Client: A methionine sits on the surface of my target, 8-oxo-dGTP diphosphatase from Bdellovibrio, beside a mostly helical nonpolar patch ringed by charges. I have a 70-residue minibinder for that site.

The target sequence: MTKQPVLVVAAVIQRQEDPEGRILVVRRGPDQSGAGFWEFPGGKVEAGEAPEQALAREITEELALNIRVHDLIGEVDFAYPSKTIRLRVYWASVKGGEDLVLTEHDDFRWQRAEEIDVMSLSAADRPFVEKILNGYGKR

The starting binder: QDFEGLSEEERREKMAYFQTEGGHFMLQLRLLQRRERAGDDPEVLGAAFQKFRIQFPAFLATFAAFLASQ

Backbone model:
């Protein structure tokens, strides 16, 4: 009997009026697992919570941003020794002019998708990079 | 596309390859090539390629030899 996967959501966030379509990446802090790696922000979906609701909640808690969640980019399962993580990644947007506030992460960057340094990105997020690149600028 | 015409098992193996160092090398190279075609600052792009050489020395040496043979 297999364990149920832990559902995790993440957002590829763009500012609505950025002509370069830059996306937000954040760096895990020194007290976090995976410290120093960059990732798309997000978190676990809680019981009774829709994935899109969880994503908006996590982004508000972690970054003080109010996002609009758009299309699903994709979903991948990752098998770890103690559990399987099901990661669902969404396009999202925020209106320009909002300043983010880091509460758990220690750095952030708005960058074009082709500026991603793959080996500095969390391994869980790497499978989505090609899809992001092919859909760059879509919402 | 790389996955077109493949069996489900072959597609699974392709996706696992993207989790390996070889898959990461090819993805990073594709990203760098897009930056080059976009006309990014040559000095910035040069630094990015030097970082790439450091990250993937074995694959880069093999790839460079292959390209030189074309």
């Amino acid at each position: 009997m297999t364990k149920q996967p832990v559902l995790v959501v993440a957002a590829v966030i763009q500012r609505q009026e950025d002509p370069e379509g830059r996306i937000l990446v954040v760096r895990r802090g020194p007290d976090q697992s995976g410290a120093g790696f960059w990732e798309f922000p997000g978190g676990k979906v809680e019981a009774g919570e829709a994935p899109e609701q969880a994503l908006a909640r996590e982004i508000t808690e972690e970054l003080a941003l109010n996002i609009r969640v758009h299309d699903l980019i994709g979903e991948v399962d990752f098998a770890y020794p103690s559990k399987t993580i099901r990661l669902r990644v969404y396009w999202a947007s925020v209106k320009g002019g909002e300043d983010l506030v880091l509460t758990e992460h220690d750095d952030f960057r708005w960058q074009r998708a082709e500026e991603i340094d793959v080996m500095s990105l969390s391994a869980a997020d790497r499978p989505f990079v090609e899809k992001i690149l092919n859909g760059y600028g879509k919402r | 596309q790389d996955f077109e015409g493949l069996s489900e098992e072959e597609r699974r193996e392709k996706m696992a390859y993207f989790q390996t160092e070889g898959g990461h090398f090819m993805l990073q190279l594709r990203l760098l090539q897009r930056r080059e075609r976009a006309g990014d600052d040559p000095e910035v792009l040069g630094a990015a390629f030097q970082k790439f050489r450091i990250q993937f020395p074995a694959f880069l040496a093999t790839f460079a030899a292959f390209l030189a043979s074309q």

How do they meet?

Consultant: Both the structures and the effects on binding are computed, not measured, so they may be mistaken. Residues numbered above 100 here are the target's, and the rest are the binder's.

The binder's first helix lays His24, Leu27 and Leu31 across a patch that includes target Ile116, Val118, Met119, Val129 and Leu133. Gln28 hydrogen-bonds to the target backbone. Around the rim, Arg30, Arg35, Asp40 and Lys51 form salt bridges.

Client: What happens with Leu31 to Asp and Arg35 to Glu?

Consultant: That variant is a far poorer predicted binder. Leu31 ordinarily rests against Glu114, Ile116, Val129 and Leu133, while Arg35 pairs with Glu115. With both edits, no reliable complex emerges. Burying one carboxylate and putting another beside the target's glutamates could both be costly.

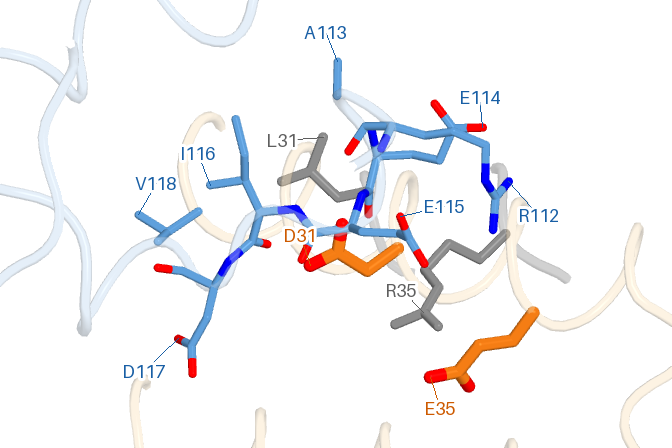
Leu31 to Asp and Arg35 to Glu are overlaid on the starting pose near target Glu114, Glu115 and Ile116, with old side chains gray, new ones orange and target residues blue. Here and below, any dashes link polar atoms that lie close in one sampled model; the text follows the consensus of the predictions, so the two can differ.

Client: And Gln28 to Ala?

Consultant: It is predicted to bind more weakly. Alanine still touches Val118, but cannot make glutamine's hydrogen bonds to the backbone of Ile116 and Val118. Binder Phe18 gains a contact with Pro127, apparently too little to compensate.

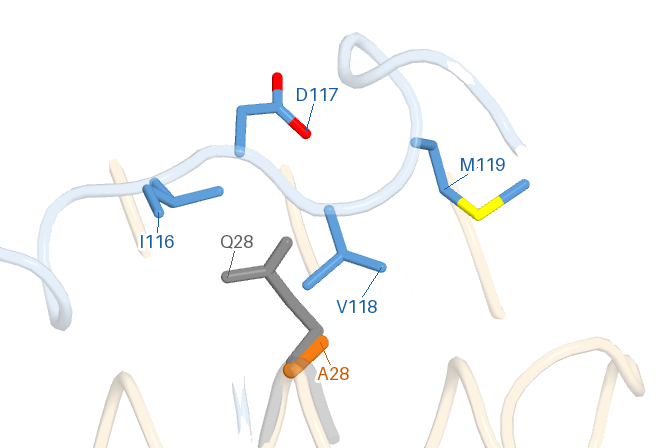
Gln28 to Ala is shown beside target Ile116 and Val118.

Client: How does Leu27 to Phe fare?

Consultant: The modelled interface deteriorates sharply. Leucine fits against Val118 and Val129, whereas the phenylalanine variant cannot be placed with confidence. Both side chains are nonpolar, so the ring's size or shape is the likely problem.

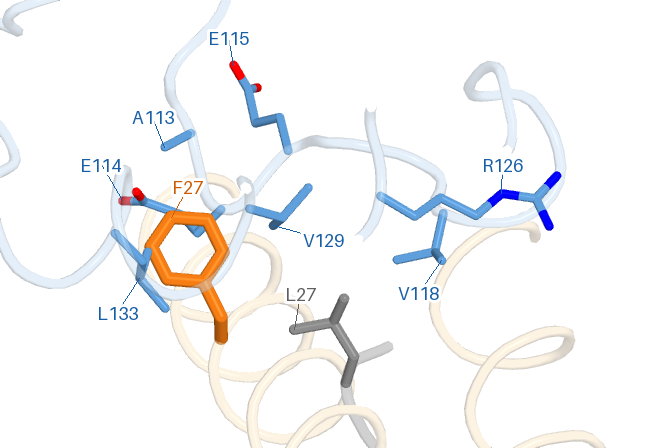
Leu27 to Phe is laid onto the starting pose by target Val118 and Val129.

Client: What about His24 to Val with Arg34 to Phe?

Consultant: Together they are computed to be strongly unfavorable. His24 lies against Val118, Met119 and Arg126, and Arg34, farther along the helix, against Leu133. The variant has no dependable docking. Valine may be too short to cover histidine's partners, but either edit could be responsible.

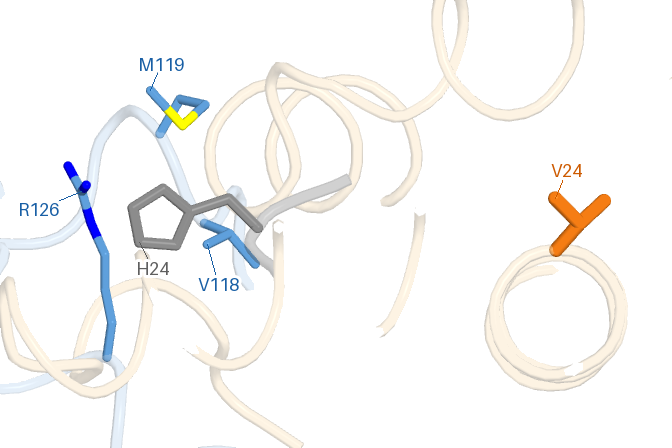
His24 to Val appears on the starting pose with target Val118, Met119 and Arg126.

Client: And Arg35 to His alone?

Consultant: It is predicted to be very harmful. Arginine leans on Glu114 and forms a salt bridge with Glu115, despite target Arg112 nearby. With histidine, the binder's placement becomes uncertain. A shorter, mostly neutral side chain probably serves those acids poorly.

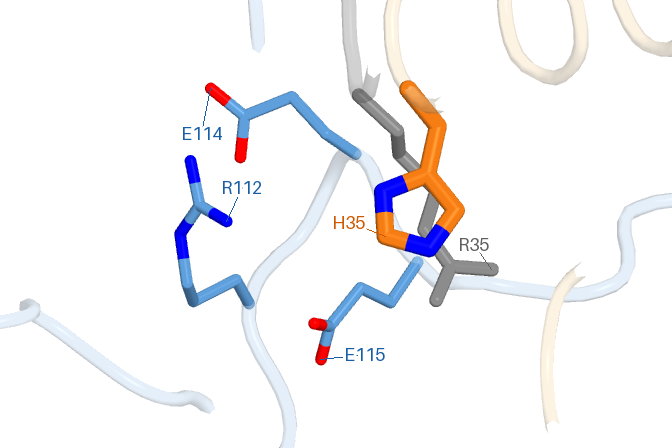
Arg35 to His is shown with target Arg112, Glu114 and Glu115.

Client: What do Val44 to Glu and Gln50 to Glu do?

Consultant: The modelled interface improves greatly, and both edits enter the working design. Neither position, both in the second helix, has a steady target contact beforehand. Glu50 still has none, and Glu44 sits near the like-charged Glu115, so their own contacts do not explain the gain.

Elsewhere, binder Glu21 gains a salt bridge with Arg126, and both Glu21 and Phe25 settle against Met119. Gln55 and Phe56 leave that methionine, and Gln55 loses its hydrogen bond to Asp117. This shift toward the first helix may be the benefit, though neither edit can be credited alone.

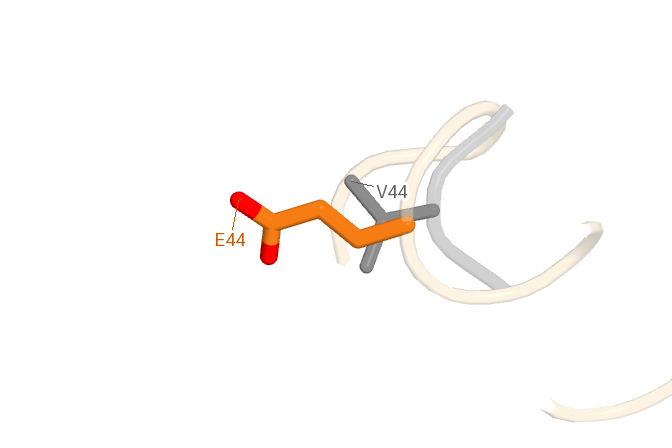
Val44 to Glu is shown with no target residue close enough to draw.

Client: From there, what about Leu31 to Lys?

Consultant: It is predicted to bind far more weakly. Leucine contacts Glu114, Ile116 and Leu133 in the working design, and lysine leaves no convincing arrangement. Along with the earlier aspartate variant, this suggests that the spot disfavors charge of either sign.

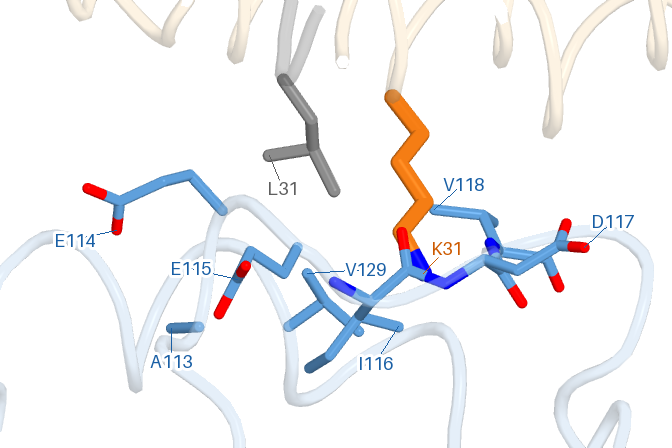
Leu31 to Lys is overlaid on the working design's pose near target Glu114 and Ile116.

Client: And Thr20 to Glu?

Consultant: The edit is predicted to be harmless, but brings no gain and is not kept. Neither residue at this first-helix position steadily touches the target, which probably explains the tolerance.

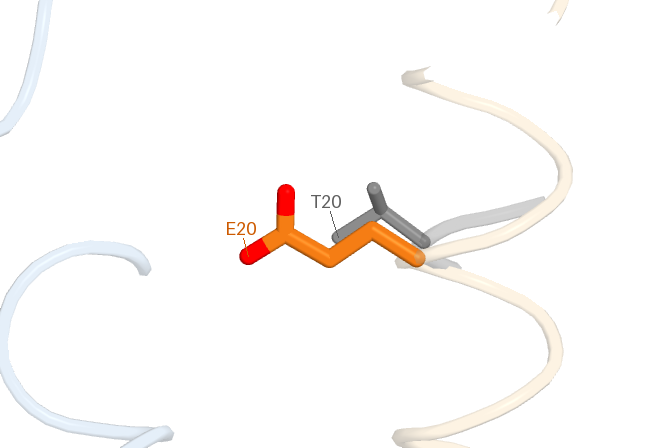
Thr20 to Glu appears with no target residue within drawing range.

Client: How about Leu27 to Glu with Arg30 to Ala?

Consultant: This is a much poorer predicted binder, with no trustworthy placement. The edits put a charge where leucine meets Val118 and Val129, and remove the arginine that pairs with Glu130. Either could account for the result.

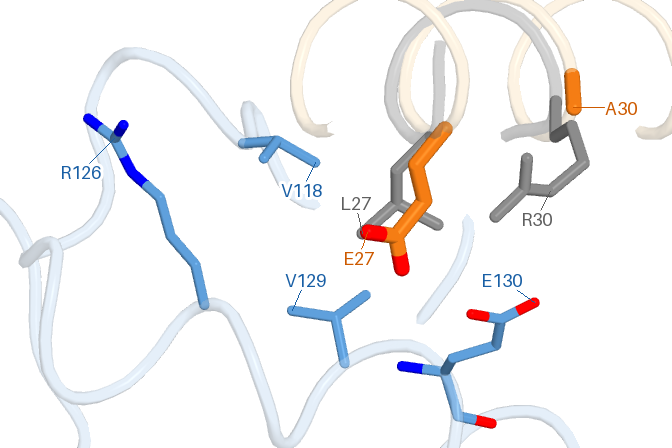
Leu27 to Glu and Arg30 to Ala are laid onto the working design's pose by target Val118, Val129 and Glu130.

Client: What does Thr62 to Glu do?

Consultant: The modelled interface is essentially unchanged, so threonine stays. This second-helix position makes no lasting target contact before or after the edit.

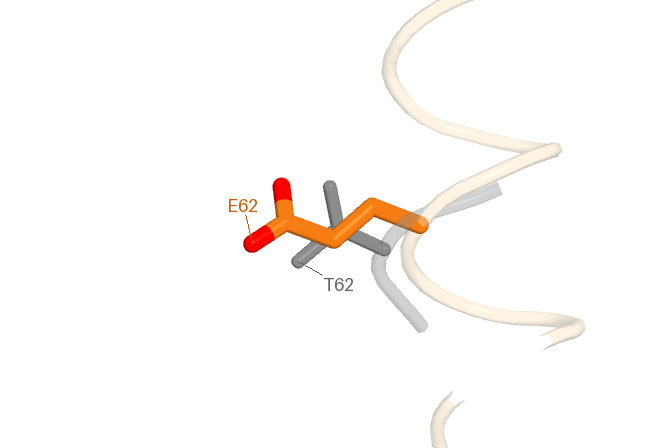
Thr62 to Glu is shown with no target residue near enough to include.

Client: And His24 to Trp?

Consultant: It is predicted to bind more tightly, and Trp24 joins the working design. Histidine touches Val118, Met119 and Arg126, and by now also hydrogen-bonds to that arginine. Tryptophan gives up the bond, but keeps those neighbors and reaches Pro127. Its broader ring plausibly covers enough extra surface to outweigh the loss.

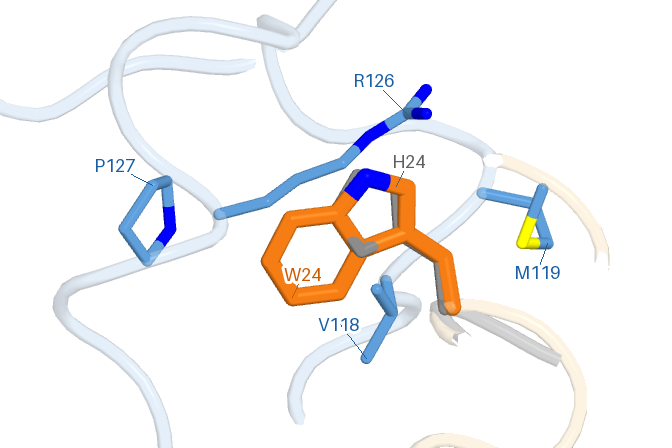
His24 to Trp is shown among target Val118, Met119, Arg126 and Pro127.

Client: What about Phe25 to Ala with Gln28 to Asp?

Consultant: The pair is computed to be highly unfavorable, and no clear binding geometry remains. Alanine removes the ring resting on Met119. Aspartate is shorter than glutamine, lacks its amide donor for bonding to the target backbone, and would bring negative charge near Asp117. Their separate costs are unknown.

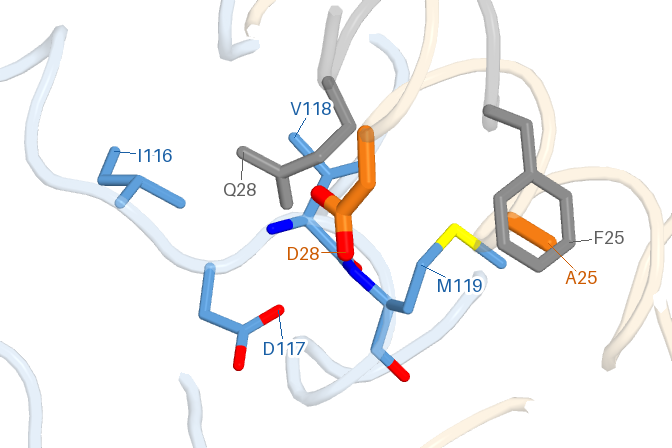
Phe25 to Ala and Gln28 to Asp are overlaid on the working design's pose beside target Ile116 through Met119.

Client: And Phe25 to Ile with Asp40 to Val?

Consultant: The modelled interface deteriorates severely, leaving the docking unresolved. Isoleucine may not reproduce the ring's fit on Met119. In the binder's loop, valine removes a like charge near Glu115, but also the salt bridge to Arg112. Neither edit can be singled out.

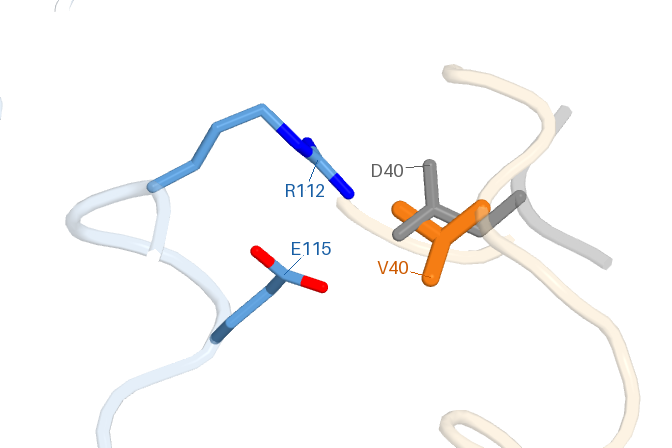
Asp40 to Val appears on the working design's pose with target Arg112 and Glu115.

Client: How do Leu31 to His and Arg35 to Tyr fare?

Consultant: They are predicted to be very harmful, with no credible complex. Histidine brings a polar ring to leucine's place against Ile116, Val129 and Leu133. Tyrosine removes the positive charge beside Glu114 and Glu115. Both are plausible causes, given the earlier single edits at these positions.

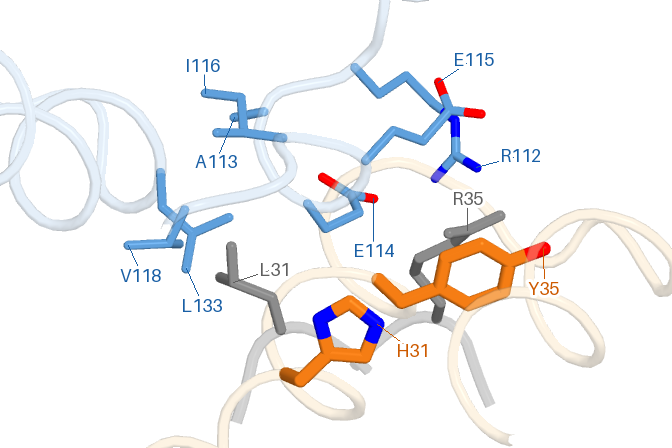
Leu31 to His and Arg35 to Tyr are laid onto the working design's pose near target Glu114, Glu115, Ile116 and Leu133.

Client: What about Gln28 to Val with Arg34 to Tyr?

Consultant: That variant is predicted to bind much more weakly, and its position on the target is uncertain. Valine's side chain cannot hydrogen-bond to the backbone of Ile116 and Val118, and tyrosine may fit Leu133 less well than flexible arginine does. The effects cannot be separated here.

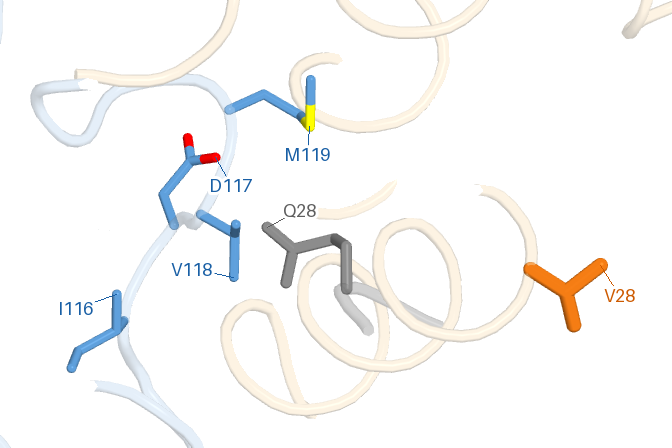
Gln28 to Val is overlaid on the working design's pose beside target Ile116, Asp117 and Val118.

Client: And Arg34 to Glu with Lys51 to Tyr?

Consultant: It is a far poorer predicted binder, again without a reliable placement. Glutamate shortens the side chain lying on Leu133 and reverses its charge, while tyrosine cannot keep lysine's salt bridge to Asp117. Losing positive charge near an acidic rim may be the trouble.

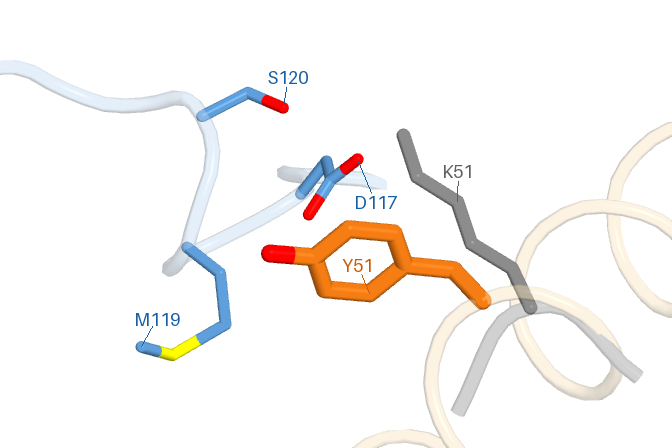
Lys51 to Tyr appears on the working design's pose with target Asp117, Met119 and Ser120.

Client: Where does that leave the design?

Consultant: The best overall carries Val44 to Glu, Gln50 to Glu and His24 to Trp. It is a far better predicted binder than the start, with a confidently modelled interface.

Its sequence: QDFEGLSEEERREKMAYFQTEGGWFMLQLRLLQRRERAGDDPEELGAAFEKFRIQFPAFLATFAAFLASQ

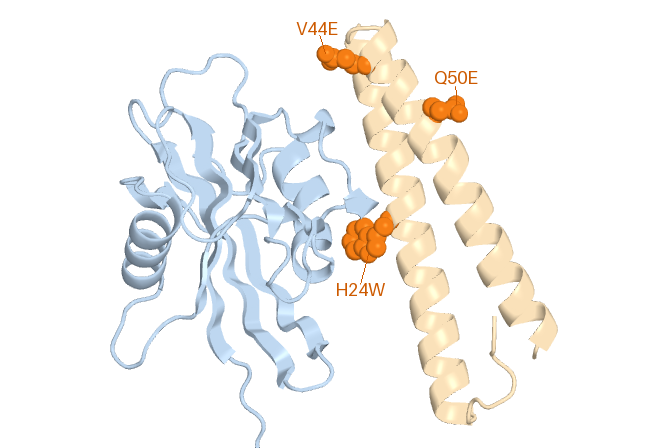
The whole final complex shows the target in pale blue and the binder in pale orange, with side chains that differ from the start as orange spheres.

Client: What does this target want from a binder?

Consultant: The predictions favor a helix with a broad aromatic at position 24, covering Val118, Met119, Arg126 and Pro127. They favor leucines at 27 and 31 on the nonpolar patch, glutamine at 28 for backbone hydrogen bonds, and arginine at 35 beside Glu114 and Glu115.

Phe25 on Met119 and Arg34 on Leu133 extend the modelled interface. Salt bridges border it: Glu21 to Arg126, Arg30 to Glu130, Asp40 to Arg112 and Lys51 to Asp117. None of these binder residues is edited alone, so their individual worth is less certain. Glutamates at 44 and 50 are favored as a pair, perhaps indirectly, while glutamate at 20 or 62 makes little difference.

The predictions argue against charge at 31, a bulky ring at 27, removing the amide at 28, or giving up the long positive side chain at 35.